The target is a DUF7660 domain-containing protein from Ornithobacterium rhinotracheale.

Target sequence, possibly one domain of the protein: MKTDNIYEFAKKVTSKQDFIQFLTFLIDDYKNKNDWVNDTIDLFLDGMMGYIQDSLTDEISWKNLTEIFLAAKVYE

Starting nanobody, numbered sequentially along the chain: QVQLVESGGGSVQAGGSLRLSCVASGDISSIKTVGWFRQAPGKEREGVAALLVAVELTYYADSVKGRFTVSLDNAKNTVYLQMNSLKPEDTALYYCAASLRARPRIDNPEEYAYWGQGTQVTVSA

Computed backbone of the complex, before any changes:
């Protein structure tokens, strides 16, 4: 599926298959854009950890995992 | 400097809908997070929703999840809060707030450097 807006796709993720597709878009987003704040593995993992620590839920779902990965891109 | 102006408040019967607007001006490219907060008389300010602008992620308090929606119109520098299925307990003064950090904490108003003056929402039974 072609998408011009990874963020709109991310809002609709509910399944494993959706998450896998989201990851393909996220990989492409990294390769083709300069707007990543956390653009190294350690910065990305730090962003991910910070977002999870601040999260109000303990539950894991494909949607929640998508949100974690998107936040990790920019989270301070 | 960032200025925020809320609008769209008013009175509505339970079950009704309202859409609040938060128009940003000034150094808007520096805004990383927009939050919606509310304060009812005699209560502490509570976070309602937040938007992580760069990736358009939205977060909601459990009390409004499924009923409220945050959206962004970049062309108008405006963040909306669509409030559906309103209840009397949603009655409050609603504020938009902005942070220069990409950290959408709805449970920590201290993270938000800029605040609007608020718009009143009143929901009658």
């Amino acid at each position: 599926m072609k998408t011009d807006n990874i963020y709109e796709f991310a809002k609709k993720v509910t399944s494993k298959q959706d998450f896998i597709q989201f990851l393909t878009f996220l990989i492409d987003d990294y390769k083709n854009k300069n707007d990543w704040v956390n653009d190294t593995i350690d910065l990305f993992l730090d962003g991910m950890m910070g977002y999870i620590q601040d999260s109000l839920t303990d539950e894991i779902s494909w949607k929640n995992l998508t949100e974690i990965f998107l936040a990790a891109k920019v989270y301070e | 400097q960032v200025q925020l102006v809320e609008s769209g408040g008013g009175s509505v019967q339970a079950g009704g809908s309202l859409r609040l607007s938060c128009v940003a001006s000034g150094d808007i490219s520096s805004i990383k997070t927009v939050g919606w907060f509310r304060q009812a008389p005699g209560k502490e300010r509570e976070g309602v929703a937040a938007l992580l602008v760069a990736v358009e992620l939205t977060y909601y308090a459990d009390s409004v999840k499924g009923r409220f929606t945050v959206s962004l119109d970049n062309a108008k520098n405006t963040v909306y809060l669509q409030m559906n299925s309103l209840k009397p307990e949603d009655t409050a003064l609603y504020y938009c707030a902005a942070s220069l950090r990409a950290r959408p904490r709805i449970d920590n108003p201290e993270e938000y450097a800029y605040w609007g003056q608020g718009t009143q929402v009143t929901v009658s039974a």

Every structure and outcome here comes from computer prediction, and nothing has been measured in a lab.

Q: The starting design is our reference, and its L57, in CDR2, rests against the target's E67, L70 and A71. What does L57N do?

A: It is predicted to be damaging, and the model can no longer place the nanobody with confidence. Asparagine is shorter and more polar than leucine, so in this setting it probably covers the helical patch less well.

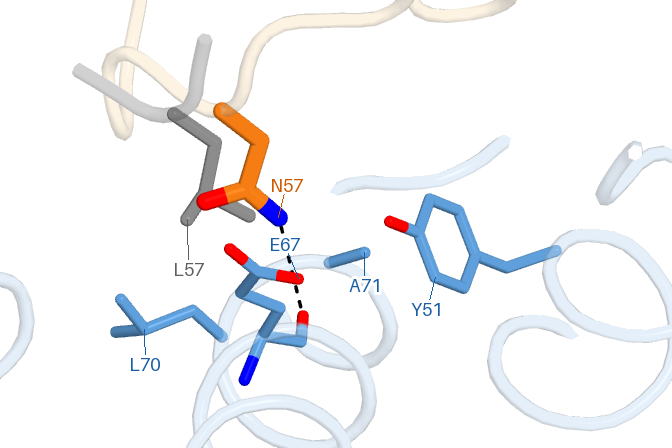
L57N beside target residues Y51, E67, L70 and A71, with the old side chain gray, the new one orange and the target's residues blue. Each close-up shows one of several predicted models, with close polar atoms joined by dashes; only those that persist from model to model count as bonds in the text.

Q: What if L57N comes with two CDR3 substitutions, S99L and R103I? The binder's S99 has no regular contact, while its R103 forms a salt bridge with target D54 and lies against target Y75.

A: This is a poorer predicted binder, with no reliable pose. It gives up both a leucine contact and a charge pair, and the effects cannot be separated.

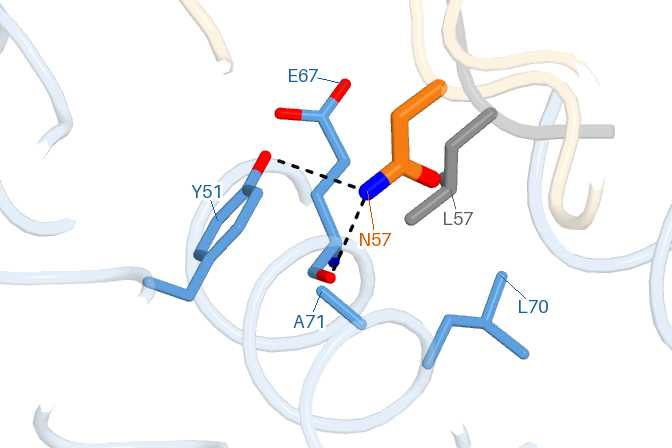
L57N with target residues Y51, E67, L70 and A71.

Q: And L57N with R103I, replacing the same two contacting residues but leaving S99 alone?

A: The pair is also predicted to be damaging, and its placement is uncertain. S99L is therefore not needed for a loss, and R103I does not make up for L57N.

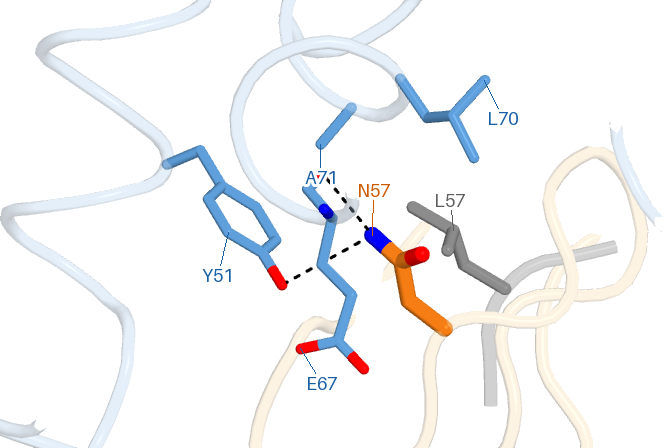
L57N among the target's Y51, E67, L70 and A71.

Q: The binder's A54, in CDR2, makes a backbone hydrogen bond to target Y7. How does A54W fare alongside R103L, which replaces the arginine paired with target D54?

A: Predicted binding weakens, and no dependable pose emerges. Tryptophan may crowd the loop, and leucine cannot form a salt bridge. Either could matter.

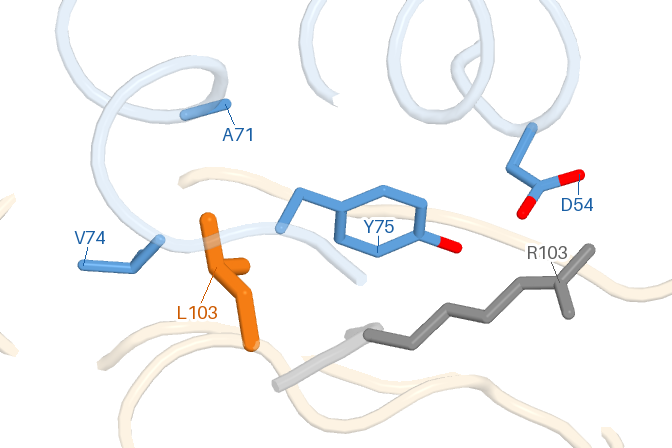
R103L with target residues D54, A71, V74 and Y75.

Q: What about R103P alone, at that same contact with the target's D54 and Y75?

A: The variant is a poorer predicted binder that the model cannot dock convincingly. Besides removing the charge, it puts a proline directly before the binder's P104, which may lock CDR3 into an awkward shape.

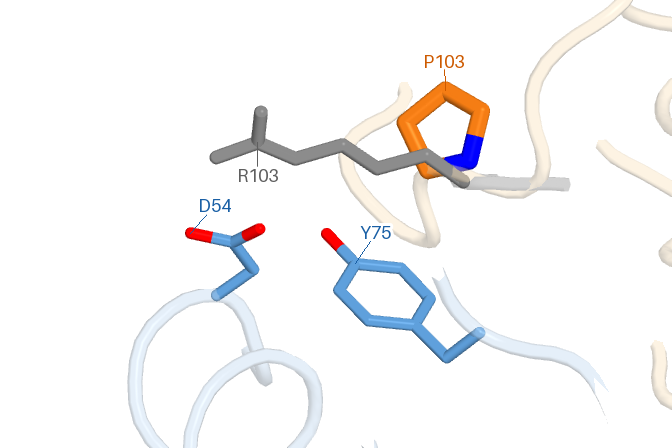
R103P near the target's D54 and Y75.

Q: In CDR3, A102 touches target V74 and E76 and hydrogen-bonds to E76 through its backbone, while R105 forms a salt bridge with target D54. What happens with A102K and R105E?

A: Together they are predicted to be damaging, leaving the pose unresolved. Glutamate would face a like charge at target D54, and lysine may be too long for the alanine's close fit.

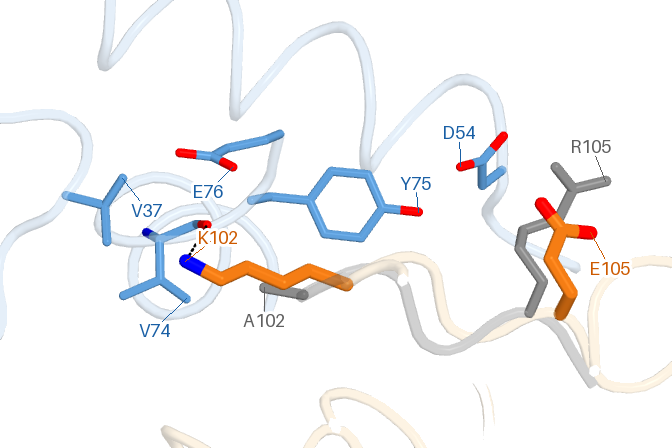
A102K and R105E with target residues V37, D54, V74, Y75 and E76.

Q: The binder's S29, in CDR1, has no consistent contact with the target. Does S29F change anything?

A: It is predicted to be tolerated, with about the same result as the reference, which stays in place. Phenylalanine finds no lasting partner either, probably because it lies outside the interface. The hydrogen bond from binder A54 to target Y7 disappears at no evident cost.

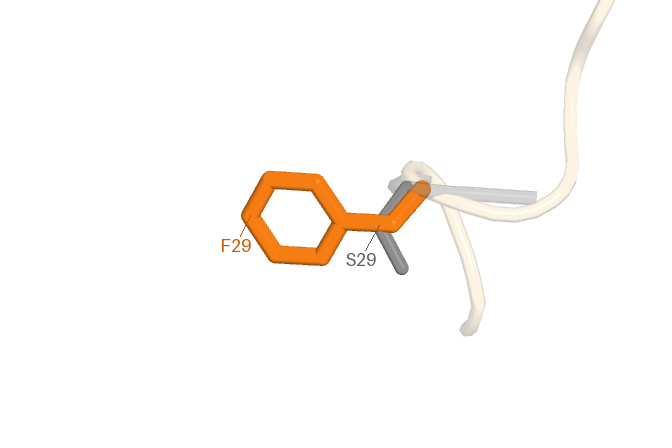
S29F, with no target residue near enough to draw.

Q: The binder's E56, in CDR2, leans on target Y7 and sits near the like charge of target E8. What comes of E56D with A102K, at the alanine beside target V74 and E76?

A: The result is a poorer predicted binder without a trustworthy pose. Aspartate keeps the negative charge while shortening the reach. A102K has now appeared in two losing pairs, which makes it a suspect, though it is never tested alone.

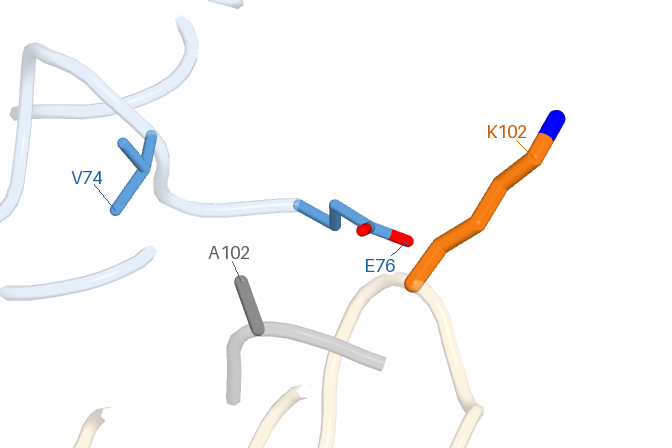
A102K near target V74 and E76, with the variant laid onto the earlier design's pose.

Q: The binder's R103 pairs with target D54, and both it and P104 touch target Y75. What do R103I and P104L do together?

A: They are predicted to be strongly advantageous, and this design becomes the reference. I103 settles against target E76, while L104 lies on Y75 and makes a backbone hydrogen bond to it. In CDR2, L52 gains contact with target Y75 and L57 with target Y51, while E56 leaves target Y7.

Replacing proline frees a backbone NH and relaxes the loop, which may let it fit the target's C-terminal end. Neither substitution is tested alone, but the salt bridge from position 103 is evidently dispensable here.

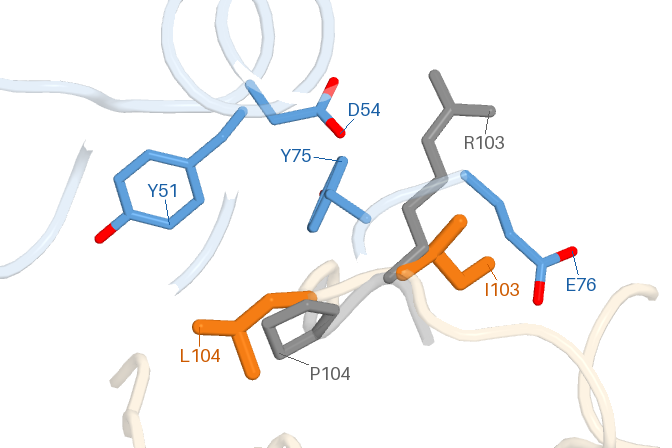
R103I and P104L with target residues Y51, D54, Y75 and E76.

Q: In CDR2, V55 nestles against the target's Y7, L70 and V74, and Y59 now touches target L56. How do V55S and Y59T fare?

A: This is a much poorer predicted binder, and its pose is uncertain. Both side chains shrink. Serine seems ill suited to the hydrophobic patch that valine covers, although the pair does not isolate that effect.

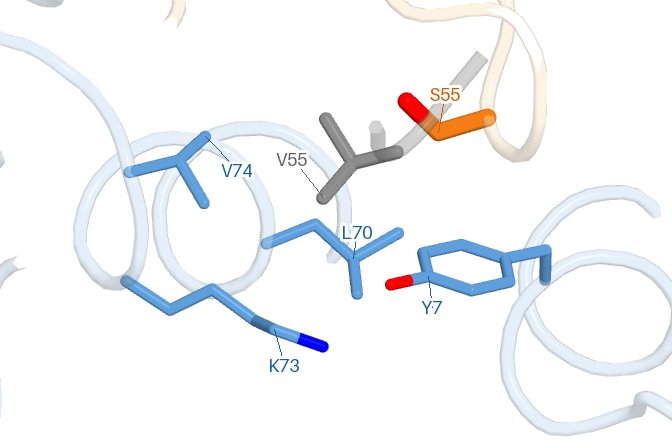
V55S with target residues Y7, L70, K73 and V74.

Q: What about A54K, A102L and I103L? The binder's A54 hydrogen-bonds to target Y7, and its A102 and I103 both lie against target E76, with A102 adding backbone hydrogen bonds.

A: The trio is predicted to be severely damaging, with no settled placement. Two alanines become much larger and a branch moves at position 103, so crowding is plausible, but its source is unclear.

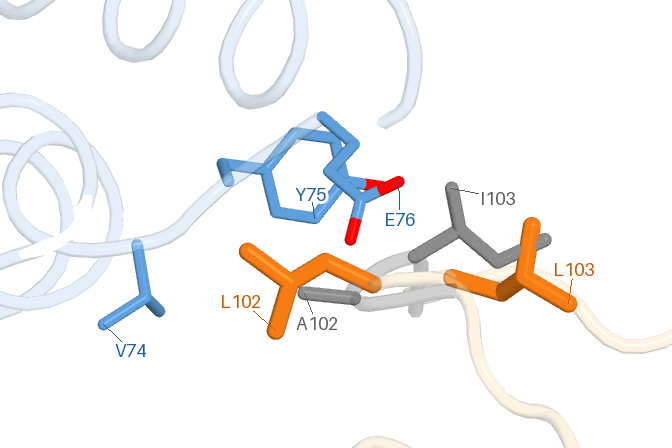
A102L and I103L near target V74, Y75 and E76, with the variant laid onto the earlier design's pose.

Q: The binder's L57 now touches the target's Y51, E67 and A71. What does L57R do there?

A: It makes a poorer predicted binder. Arginine forms a salt bridge with E67 and both touches and hydrogen-bonds to Y51, but the pose shifts. Binder L52 gains target Y51 and loses V74, while binder V55 loses target Y7 and V74. Farther away, binder K32 pairs with target D35, and binder V34 meets target M1. The long side chain may force this rearrangement, and its new polar contacts bring no net benefit.

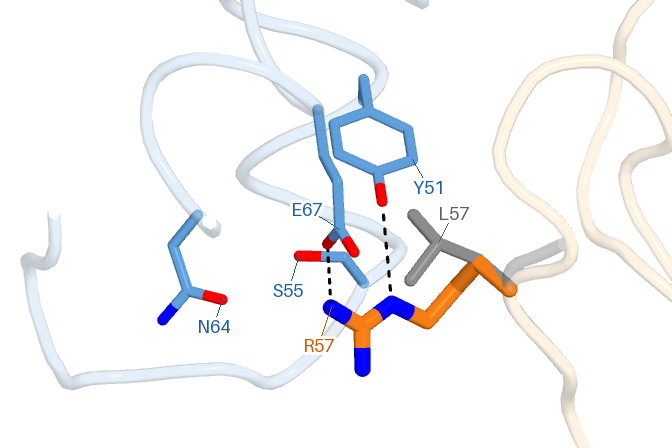
L57R with target residues Y51, S55, N64 and E67, the old binder laid onto the new pose.

Q: Next come L57I, at that same site, and R101L and L104K in CDR3. R101 has a salt bridge to target E76 and a hydrogen bond to its backbone, while L104 holds target Y75. What follows?

A: Predicted binding falls sharply, and the model finds no convincing pose. Losing a charge pair while placing a new charge beside an aromatic ring could disturb CDR3's grip. The part played by isoleucine is unknown.

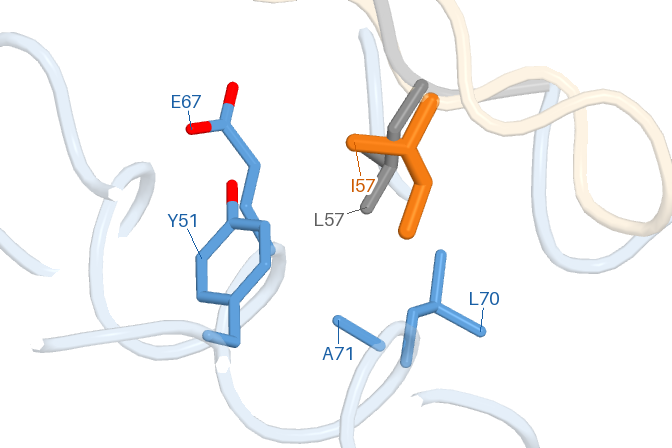
L57I with target residues Y51, E67, L70 and A71.

Q: With binder I103 against target E76 and binder L104 against target Y75, what is the effect of I103R and L104K?

A: The pair is predicted to be highly damaging. R103 touches E76 without recovering its original salt bridge. K104 keeps the backbone hydrogen bond and contact with Y75 and also reaches target Y51 and D54. Meanwhile, binder L52 loses target V74, and A102 no longer fits snugly against E76. That backbone bond is apparently not enough, and hydrophobic side chains seem to suit this stretch better.

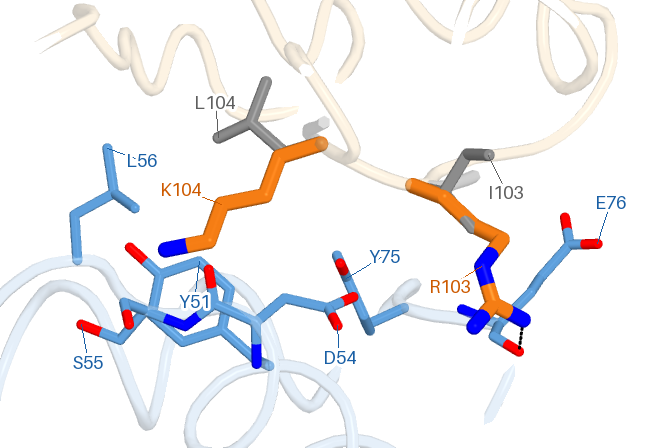
I103R and L104K with target residues Y51, D54, S55, L56, Y75 and E76.

Q: What does R101Y do by itself, replacing the binder's arginine that bonds to both the side chain and backbone of target E76?

A: It yields a poorer predicted binder. Tyrosine only grazes E76, and contact with target Y75 passes from binder L104 to I103. This single substitution suggests that a positive charge is valuable beside the target's acidic final residue.

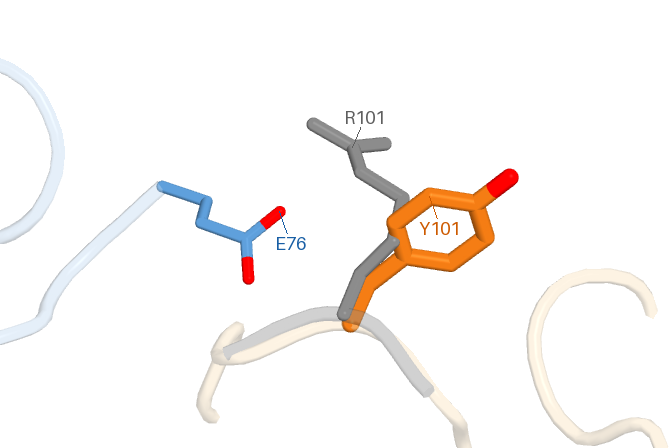
R101Y beside the target's E76.

Q: The binder's L52, in CDR2, sits against target V74 and Y75. How does L52P fare?

A: It is predicted to be very damaging, and confidence in the pose is lost. Proline removes leucine's hydrophobic reach and may also distort the strand leading into the loop.

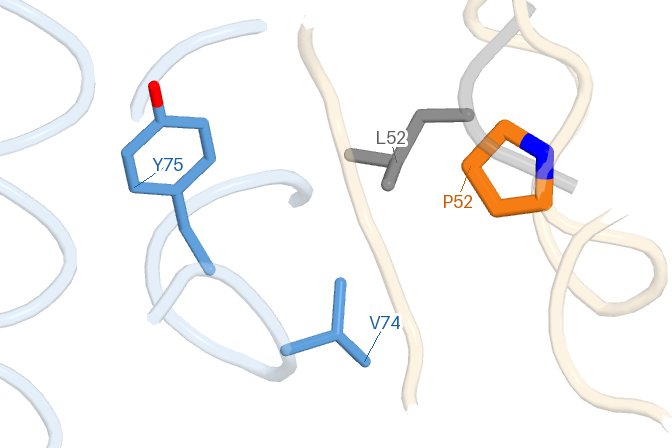
L52P with the target's V74 and Y75.

Q: Binder V55 contacts target Y7, L70 and V74, whereas L100, in CDR3, only brushes target E76. What about V55L with L100K?

A: This is a far poorer predicted binder, with no clear docking position. Leucine may overfill the valine's space, or lysine may unsettle CDR3. Both replacements of V55 fare badly, but each comes with another substitution.

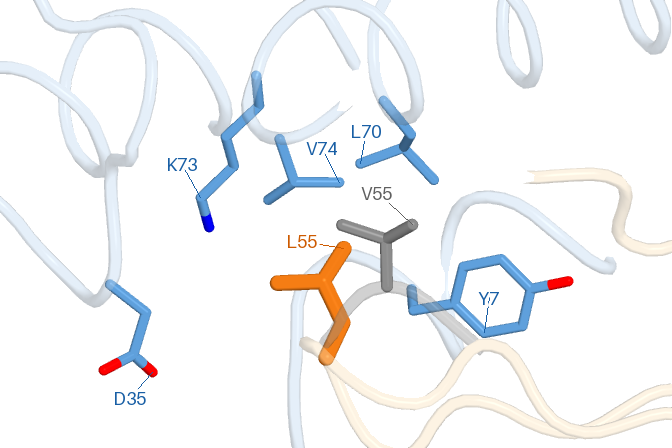
V55L with target residues Y7, D35, L70, K73 and V74.

Q: What happens when L57N, Y59T and S99L are combined on the current reference? The binder's L57 touches target Y51, E67 and A71, its Y59 touches target L56, and its S99 has no regular partner.

A: The combination is predicted to be advantageous and becomes the reference. In a shifted pose, N57 rests on target Y51 and hydrogen-bonds to it and to target S55. T59 hardly reaches target L56, and L99 makes no steady contact. Binder L52 trades target V74 for Y51, while binder V55 trades target Y7 and V74 for Y51 and E67.

All three substitutions appeared in earlier losing designs, so context seems to matter. The revised CDR3 or the smaller residue at 59 may let asparagine find polar partners. L57R shed the same contacts with Y7 and V74 and fared worse, so contacts alone do not explain the gain.

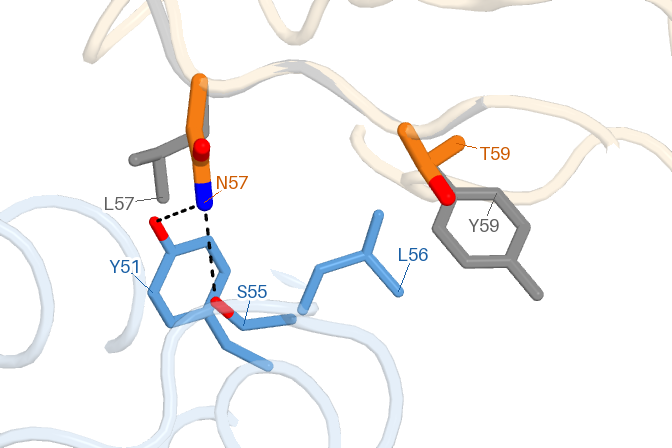
L57N and Y59T with target residues Y51, S55 and L56, the old binder laid onto the new pose.

Q: In this reference, the binder's E56 forms a salt bridge with target K11. What does E56G do?

A: It gives a better predicted binder and is carried forward. Glycine has no lasting contact, but its neighbors rearrange. Binder L52 and A54 now touch target V74, and binder V55 returns to target Y7. L52 and V55 release target Y51, and V55 also leaves E67. A more flexible turn may let CDR2 settle onto the hydrophobic patch, outweighing the lost salt bridge.

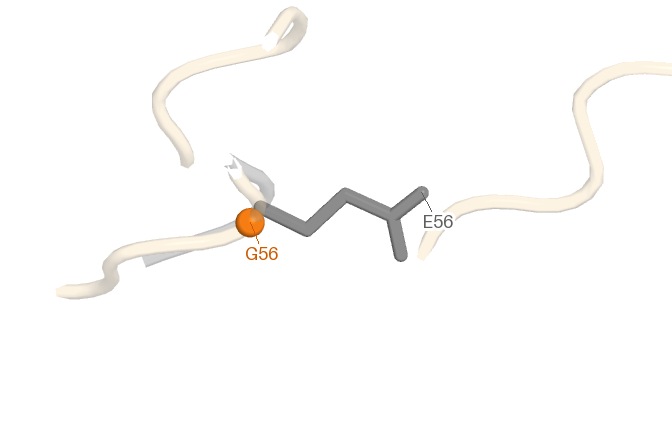
E56G, with the old binder laid onto the new pose and no target residue near enough to draw.

That design is the best overall. It carries E56G, L57N, Y59T, S99L, R103I and P104L, and is a far better predicted binder than the start, with a confidently modelled interface.

Final sequence: QVQLVESGGGSVQAGGSLRLSCVASGDISSIKTVGWFRQAPGKEREGVAALLVAVGNTTYADSVKGRFTVSLDNAKNTVYLQMNSLKPEDTALYYCAALLRAILRIDNPEEYAYWGQGTQVTVSA

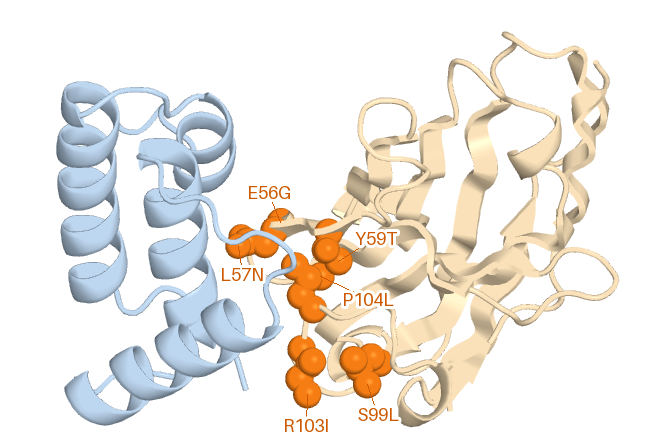
The final complex, with the target pale blue, the binder pale orange and the side chains that differ from the start as orange spheres.

The predictions favor a binder that covers the target's hydrophobic patch with CDR2 and grips its C-terminal end with CDR3. In CDR2, that means leucine at 52 against target V74 and Y75, a small alanine at 54, and valine at 55 against target Y7, L70 and V74. Glycine is favored at 56. Asparagine at 57 hydrogen-bonds to target Y51 and the backbone of E67, but appears in an improved design only with the revised CDR3, Y59T and S99L.

In CDR3, the predictions favor arginines at 101 and 105, paired with target E76 and D54. Between them, alanine at 102 bonds to E76 through its backbone, and hydrophobic isoleucine and leucine at 103 and 104 cover target Y75.

The clearest things to avoid are proline at binder positions 52 or 103, arginine at 57 and tyrosine in place of R101. Evidence from combined substitutions also argues against resizing V55, enlarging A54 or A102, putting lysine at 104 and reversing the charge at 105.